The target was a DUF1795 domain-containing protein from Aquirhabdus.

Target sequence: MKTWKVAAGLLVAASLLSGCKSYEDQAVTISQISSPKASSDDWRSVSATKHAERFESPLGTIEFSQTPSLLKSIEQPKTAAAFSILRKQVERDFKASKCSLMSATDPDQLTINNHDFLHTTYRTRDVQNQRQRVEIYAAPINNMLVTIIVRIGDDADIYSYSDLQSFLAERVRAISKA

Starting minibinder: MNRKIFSLLVNIHLLLNGDKSAKERLRRIIEKYREENKDSKDADKFDAIYDFFEKVMDMDAEEAEKLFEEFLDEI

Predicted starting complex, target first:
């Protein structure tokens, strides 16, 4: 009886950490039965390339990417148009993951460490009907289009979310100084 | 999301709405990514991007923009 309940609890925790992304991106180590919490120090790099880095915590995932202009005469892409392309790609990923899109905010501007990002928040439900929150951000930094994709459970407490915002600020500062 | 696909889409849009002098350079980059990914799960998407690029690069910008928005919904 108790062994069964513990095993079921571990499966639920894994499901709560899963986002509306491809299953290969759901490799989060299960450590708790209850909804996880995370401070800014709990976000750890799990993969990195020259132009992309993915972080994981018990809350979910954050992906940073940098898109250079491939055209020698244009050093920065236009942020608003690029953000529209990003939104369409992310929304297609919801369909591919069979996630239900419940709401999307209108794009707004959010300043992170002196950089003005376009920002949208999606609220979704995964195939297990668990609420997820997906936030996307885009800004031009150092002649690159920087994008951020945050995928977390929509039940994160306010302190975990505040620490997430601090983590984003520190990472944006690091990107801007590179 | 495939970051190379995203990068190509962003750069195609920049070319359609700006300096077309880099058309041949962008074509070569699309061909490079298409060859690199010919055996991947995304091979059909890179083929579609190449075909779309060849279709629209000599079009009027307003007409090309309409087709780009339709293409984004398909890919």
């Amino acid at each position: 009886m108790k062994t069964w309940k513990v095993a079921a609890g571990l499966l639920v925790a894994a499901s709560l950490l899963s986002g509306c992304k491809s299953y290969e991106d759901q490799a989060v180590t299960i450590s708790q039965i209850s909804s996880p919490k995370a401070s800014s120090d709990d976000w750890r790099s799990v993969s990195a390339t020259k132009h992309a880095e993915r972080f994981e915590s018990p809350l979910g995932t954050i992906e940073f990417s940098q898109t250079p202009s491939l055209l020698k005469s244009i050093e920065q892409p236009k942020t608003a148009a690029a953000f529209s392309i990003l939104r369409k790609q992310v929304e297609r990923d919801f369909k591919a993951s069979k996630c239900s899109l419940m709401s999307a905010t209108d794009p707004d501007q959010l300043t992170i460490n002196n950089h003005d990002f376009l920002h949208t928040t999606y609220r979704t439900r995964d195939v297990q009907n668990q609420r997820q929150r997906v936030e996307i951000y885009a800004a031009p930094i150092n002649n690159m289009l920087v994008t951020i994709i945050v995928r977390i459970g929509d039940d994160a407490d306010i302190y975990s979310y505040s620490d997430l915002q601090s983590f984003l600020a520190e990472r944006v500062r690091a990107i801007s100084k590179a | 999301m495939n970051r190379k696909i995203f990068s190509l889409l962003v750069n195609i849009h920049l070319l359609l709405n700006g300096d077309k002098s880099a058309k041949e350079r962008l074509r070569r980059i699309i061909e490079k990514y298409r060859e690199e990914n010919k055996d991947s799960k995304d091979a059909d998407k890179f083929d579609a991007i190449y075909d779309f690029f060849e279709k629209v690069m000599d079009m009027d910008a307003e007409e090309a923009e309409k087709l780009f928005e339709e293409f984004l919904d398909e890919i």

All structures and outcomes here were predicted by a model rather than measured, so real binding may differ.

The first candidate changed the binder's Val10 to Met, Ile29 to Arg and Glu74 to Trp. On the target, Val10 had touched Pro77, Ile29 had rested against Leu70, and Glu74 had grazed Arg92. The result was a large loss of predicted affinity, so the starting design remained the template. Met10 reached target Thr67 and Leu145 instead, Trp74 gained nothing, and Arg29 only brushed target Leu70. Replacing a hydrophobic contact with a charge may have contributed.

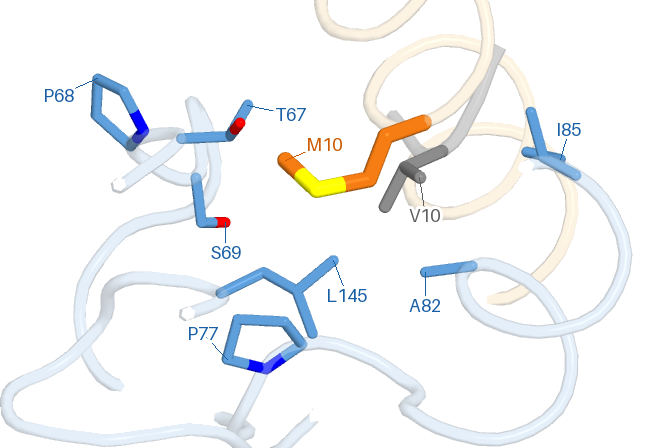
Val10 to Met near target Thr67, Pro77 and Leu145, with the old side chain gray, the new one orange and target residues blue. Throughout, dashed lines are the polar contacts of just the one model drawn; the text follows the consensus of the predictions, so the two can differ.

Next came Met1 to Phe and Arg3 to Phe. Met1, at the binder's tip, had lain against target Leu86 and Gln89 and made a backbone hydrogen bond to Asp93, while Arg3 had touched target Ala52. The predicted verdict was strongly detrimental. The model could not place this binder reliably, leaving no contacts to explain why.

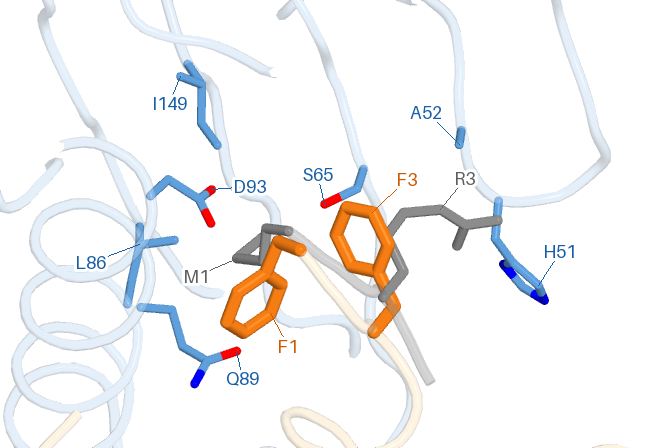
Met1 to Phe and Arg3 to Phe, overlaid on the template's pose near target Ala52, Leu86 and Gln89.

Asn11 to Gln was paired with Arg25 to Lys. Both original residues had hydrogen-bonded to the backbone of Leu70 in a target loop, and Arg25 had also touched neighboring Leu71. This variant was predicted to perform worse than the template. Both bonds survived and Gln11 added one to the target's Pro68 backbone, but Lys25 and the binder's Leu15 lost target Leu71. Poorer coverage of that leucine may have outweighed the extra bond, although binder Asp19 now touched it.

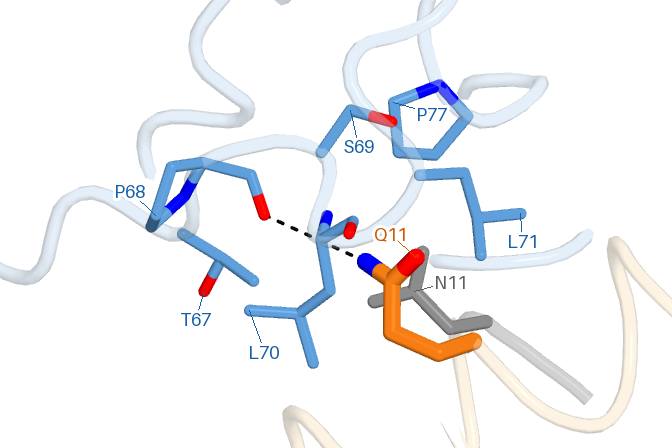
Asn11 to Gln beside target Pro68, Leu70 and Leu71.

Another candidate combined Asn11 to Tyr, Leu14 to Glu and Ile75 to Val. Asn11 had bonded to target Leu70, Leu14 had touched target Leu71 and Pro77, and terminal Ile75 had made a backbone hydrogen bond with target Arg92. Its predicted affinity was far higher, and it became the template. Tyr11 lay against target Thr67 and Leu70 and bonded to the Pro68 backbone. Glu14 hydrogen-bonded to target Ser69 and the Leu70 backbone, while Val75 kept the terminal bond. A broad ring plus polar partners plausibly suited a loop offering both greasy side chains and exposed backbone, though no mutation was tested alone.

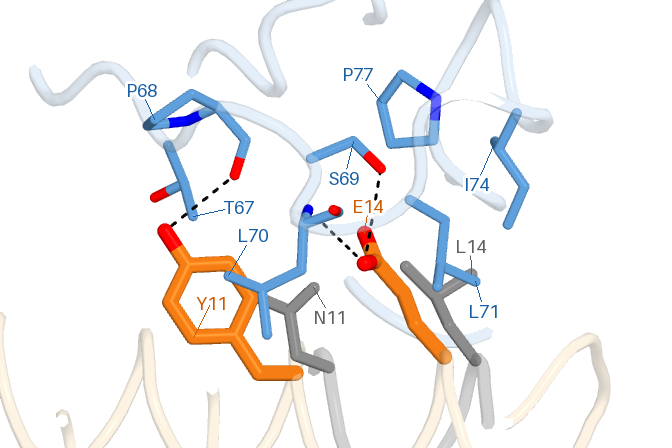
Leu14 to Glu and Asn11 to Tyr along target Thr67, Pro68, Ser69 and Leu70.

Then came Phe6 to Leu, Leu26 to Trp and Val75 to Asp. Phe6 had nestled among the target's helical Ile85 and Leu86 and strand residues Leu145 and Thr147. Leu26 had touched target Leu70, and Val75 had bonded to target Arg92. These mutations presumably made the binder far inferior, and no dependable complex emerged. Leucine may have underfilled the Phe6 site, though the bulky tryptophan or the new charge could also have been responsible.

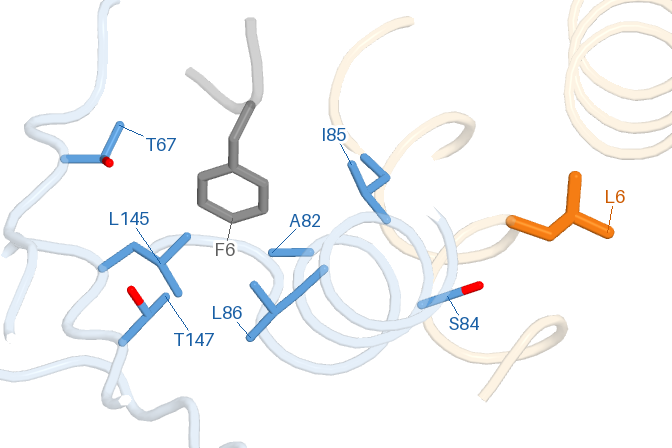
Phe6 to Leu, overlaid on the template's pose among target Ile85, Leu86, Leu145 and Thr147.

Arg3 to Asp, His13 to Asp and Phe68 to Ile followed, at positions that had touched target Ser65, Ala81 and Ile85, respectively. Predicted affinity fell sharply. Asp3 only skimmed target His51 and Ala52, Ile68 lost steady contact, and Asp13 sat against target Ile85. That hydrophobic residue had thus swapped an aromatic neighbor for a carboxylate, probably a poor trade.

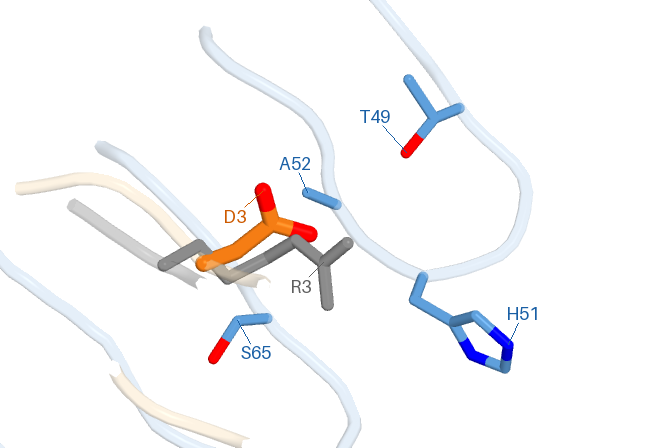
Arg3 to Asp near target His51, Ala52 and Ser65.

Arg3 to Phe was then tried with Gly18 to Ala. Arg3 had touched target Ser65, whereas Gly18, in a binder loop, had no lasting contact. The predicted verdict was beneficial, and both mutations joined the template. Phe3 spread across the target's strands at Ala52, Glu63, Ser65 and Ile149, while Ala18 just brushed target Leu71. Binder Ser7 also gained a hydrogen bond to target Thr67. A flat ring covering the sheet seemed the likelier contributor, although the same mutation had fared badly alongside Phe1 in the starting design.

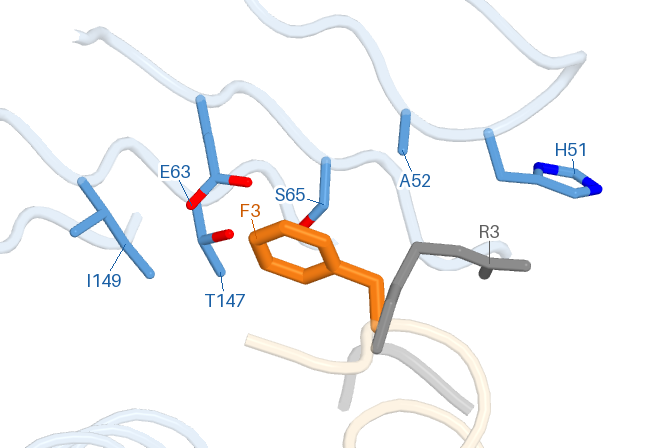
Arg3 to Phe over target Ala52, Glu63, Ser65 and Ile149.

Met1 to Leu came with Tyr11 to Val. Met1 had by now settled against target Leu86, Gln89, Val90 and Ile149, and Tyr11 had lain along target Thr67, Pro68 and Leu70. The variant performed worse than the template in the prediction. Leu1 lost target Leu86 and Ile149, though its backbone bonded to Asp93. Val11 kept only target Leu70, and binder Glu14 lost its loop hydrogen bonds. Both branched replacements apparently lacked the reach of the originals.

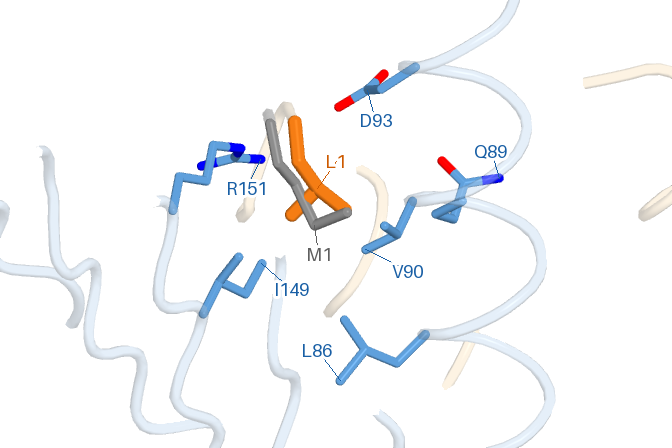
Met1 to Leu near target Leu86, Gln89, Val90 and Ile149.

The next candidate carried Phe3 to Glu, Ser7 to Arg and Leu26 to Phe. Phe3 had covered the target's sheet, Ser7 had bonded to target Thr67, and Leu26 had touched target Leu70. Its affinity seemed about the same in the model, so the template stayed. Glu3 retained only target Ala52, but Arg7 lay against target His51 and Thr67, and Phe26 kept the Leu70 contact. Arg7 may have compensated for the missing ring, which was evidently not indispensable.

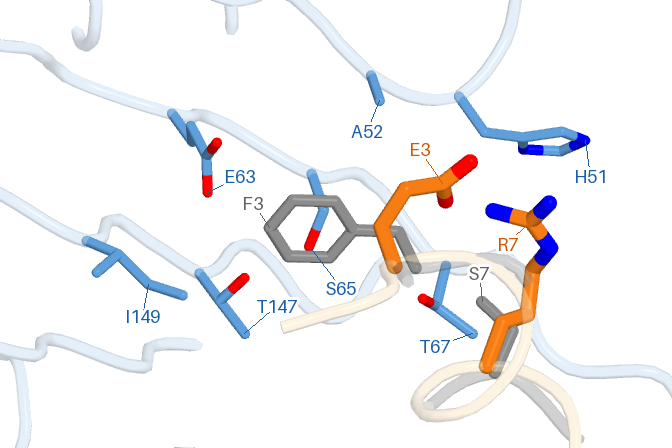
Phe3 to Glu and Ser7 to Arg near target His51, Ala52 and Thr67.

Tyr11 to Asn, Glu14 to Phe and Arg34 to Ala were tested together. Tyr11 and Glu14 had gripped the target from Thr67 to Leu71, while Arg34 had made no steady contact. These mutations presumably left binding on par with the template, which was retained. The binder shifted, with Asn11 bonding to the target's Pro68 and Leu70 backbone and Phe14 touching target Ser69, Leu71, Ile74, Lys78 and Ala82. The two positions appeared to have exchanged roles, still supplying a ring and a polar partner.

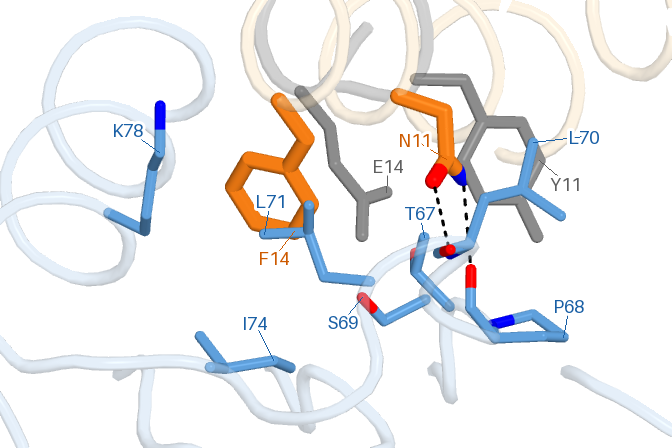
Glu14 to Phe and Tyr11 to Asn near target Pro68, Leu70, Leu71 and Ile74.

Then came Phe3 to Asp, Leu9 to Gly and Val75 to Ala. Phe3 had covered the sheet, Leu9 had rested on target Ile85 and Gln89, and Val75 had bonded to target Arg92. The outcome was a large predicted loss. Asp3 touched only target Ala52, Gly9 scarcely reached target Ile85, and Ala75 kept the backbone bond. Since Glu3 had been tolerated in another combination, suspicion fell partly on glycine, which removed hydrophobic surface and tends to destabilize helices.

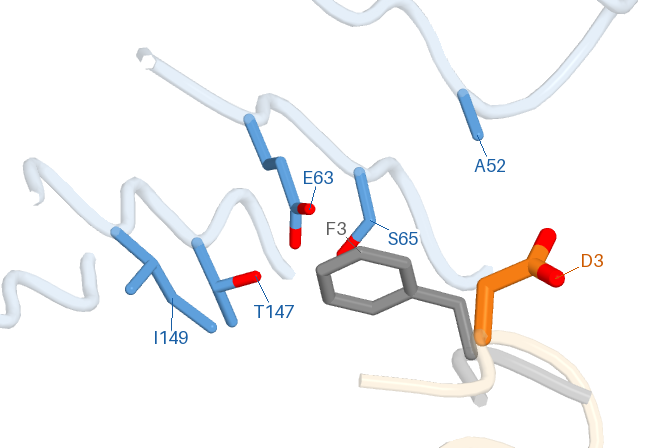
Phe3 to Asp near target Ala52, Glu63 and Ile149.

Phe6 to Pro was combined with Leu15 to Asn and Leu72 to Phe. Phe6 had sat between the target's helix and sheet, Leu15 had touched target Leu70 and Leu71, and Leu72 had met target Ile85 and Lys88. The predicted verdict was heavily detrimental, with no trustworthy binding arrangement. Proline probably disturbed the binder's first helix as well as removing the ring, though the other mutations could have added to the damage.

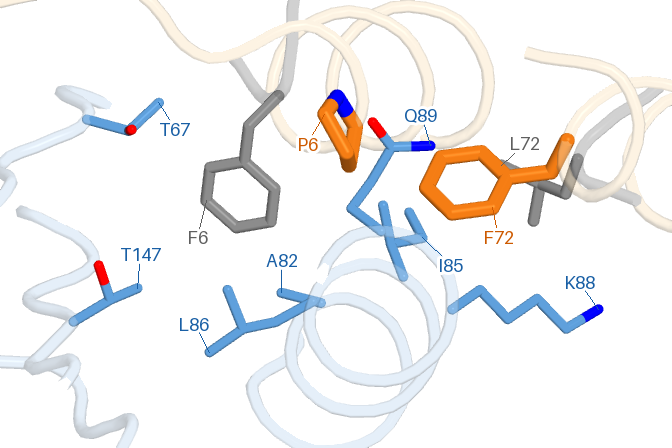
Phe6 to Pro and Leu72 to Phe, overlaid on the template's pose near target Ile85, Leu86 and Lys88.

Met1 to Phe was next paired with Val10 to Tyr. Met1 had touched target Leu86, Gln89, Val90 and Ile149, and Val10 had met target Ala82 and Leu145. The variant was predicted to perform on par with the template and was not kept. Phe1 preserved those contacts and added target Asp93, while Tyr10 added target Thr67 and a hydrogen bond to the Lys78 backbone. Both rings apparently fitted, but the contacts did not explain why nothing was gained.

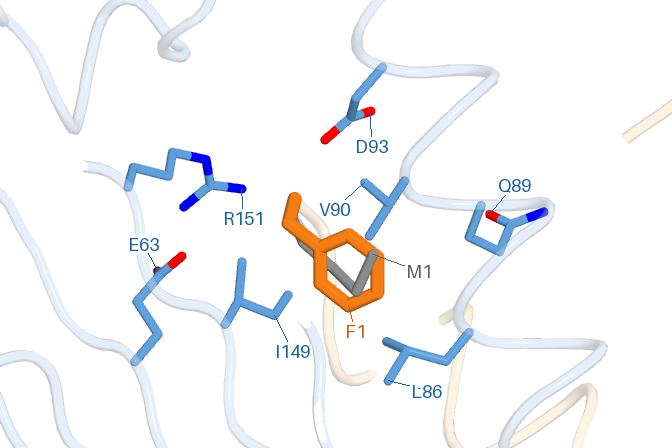
Met1 to Phe near target Leu86, Val90, Asp93 and Ile149.

Tyr11 to Arg came with Ile29 to Leu. Both original residues had touched target Leu70, with Tyr11 also engaging target Thr67 and Pro68. Predicted affinity was lower than the template's. Arg11 kept Thr67 and the Pro68 backbone bond, but binder positions 11, 26 and 29 all lost target Leu70. Uncovering that leucine was a likely cost.

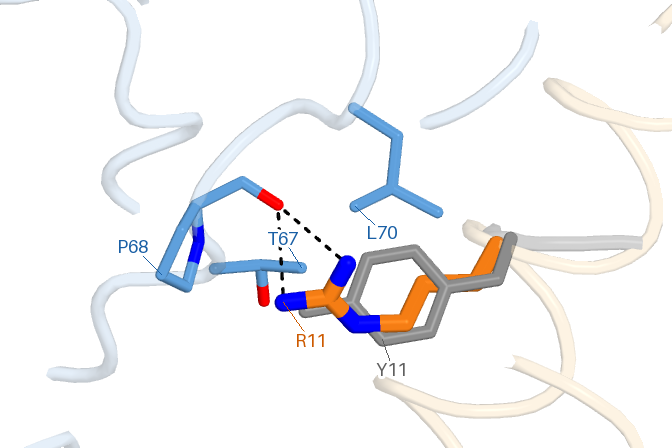
Tyr11 to Arg beside target Thr67, Pro68 and Leu70.

Tyr11 to Ile was tried with Leu72 to Gly. Tyr11 had held the target loop, and Leu72, in the binder's fourth helix, had leaned on target Ile85 and Lys88. The pair presumably made the binder much inferior. Ile11 still touched target Thr67 and Leu70 but made no hydrogen bond, while Gly72 merely grazed target Gln89 and Arg92. Weakening both the loop and helix contacts probably explained the size of the drop.

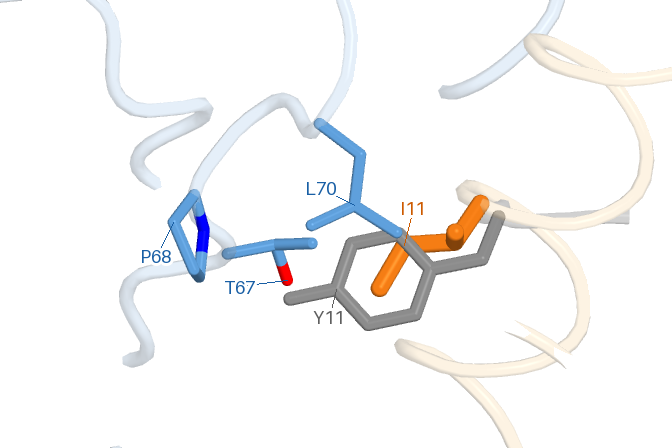
Tyr11 to Ile beside target Thr67, Pro68 and Leu70.

His13 to Met and Arg25 to Glu followed. His13 had touched target Ala81, and Arg25 had only brushed target Leu70. Predicted affinity came out about level, leaving the template unchanged. Met13 stretched across target Lys78, Ala81, Ala82 and Ile85, Glu25 made no steady contact, and binder Glu14 lost its loop hydrogen bonds. The added hydrophobic contact may have offset that loss.

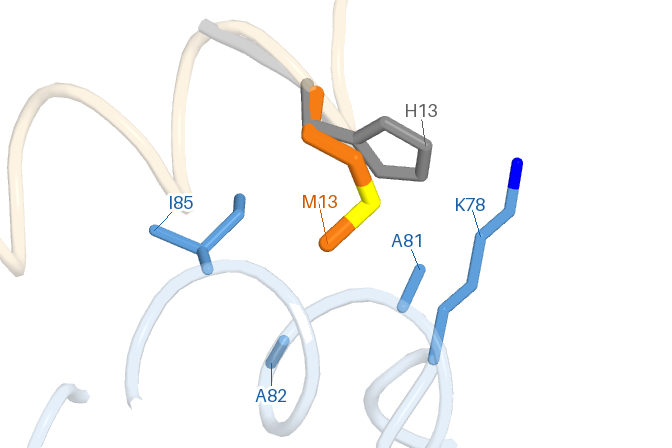
His13 to Met near target Lys78, Ala81, Ala82 and Ile85.

Another candidate changed Ser7 to Gln and Glu69 to Asp. Ser7 had hydrogen-bonded to target Thr67, and Glu69 had formed a salt bridge with target Lys88. The predicted effect was inconsequential, and neither mutation was kept. Gln7 touched Thr67 without bonding, and the shorter Asp69 hardly reached Lys88. Neither polar link seemed essential, perhaps because binder Asp73 also paired with that lysine.

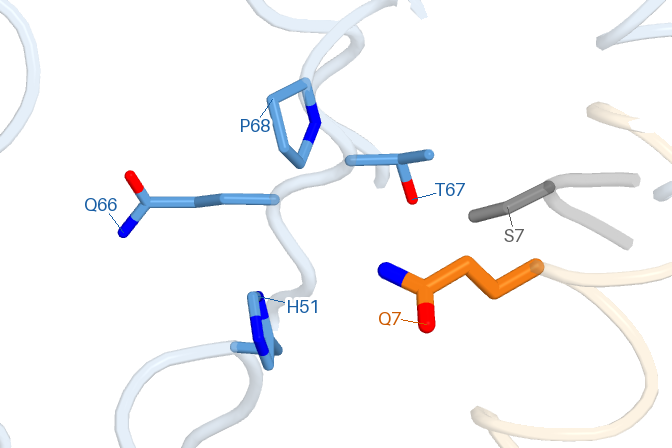
Ser7 to Gln near target His51 and Thr67.

Met1 to Asp, Phe6 to Ala and Glu14 to Lys were made together. Met1 and Phe6 had covered the hydrophobic surface around target Leu86, and Glu14 had bonded to target Ser69 and Leu70. The variant was predicted to perform far worse, and its placement was uncertain. Stripping away both hydrophobic side chains was a plausible cause, though the charge reversal could also have mattered.

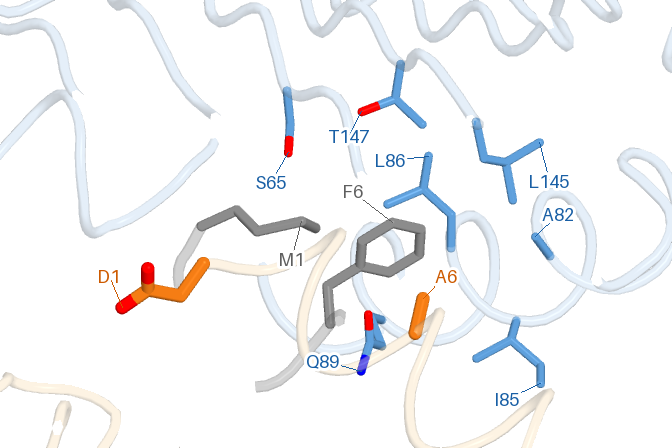
Phe6 to Ala and Met1 to Asp, overlaid on the template's pose near target Ile85, Leu86 and Leu145.

The best design therefore carried Arg3 to Phe, Asn11 to Tyr, Leu14 to Glu, Gly18 to Ala and Ile75 to Val. It was predicted to bind far better than the starting design, with a confidently modelled interface.

Final sequence: MNFKIFSLLVYIHELLNADKSAKERLRRIIEKYREENKDSKDADKFDAIYDFFEKVMDMDAEEAEKLFEEFLDEV

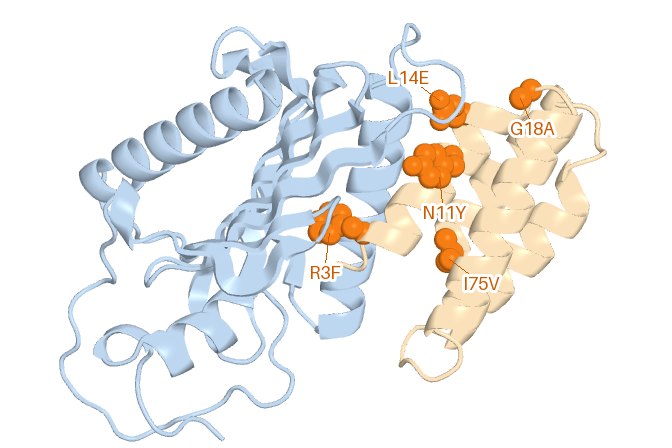
The final complex, with the target pale blue, the binder pale orange and the mutated side chains shown as orange spheres.

Overall, the predictions favored hydrophobic coverage of the target's helix and adjoining sheet. Binder Phe6 sat at the center, against target Ile85, Leu86, Leu145 and Thr147, and every candidate replacing it fared far worse, although always with other mutations present. Binder Leu9, Phe68 and Leu72 surrounded target Ile85. Position 1 accepted Met or Phe in the later template, and Phe was favored, though replaceable, at position 3.

At the target's Ser69 to Leu71 loop, the model favored an aromatic ring plus a hydrogen-bonding side chain, either binder Tyr11 with Glu14 or Asn11 with Phe14. Binder Leu15, Leu26 and Ile29 covered target Leu70, while the binder's C-terminal end offered acidic side chains to target Lys88 and backbone bonds to Arg92. With the caveat that mutations came in groups, the predictions argued against shrinking Phe6, placing glycine or proline at helical contacts, putting Asp at position 3 or beside the hydrophobic patch, and using Val, Ile or Arg at position 11.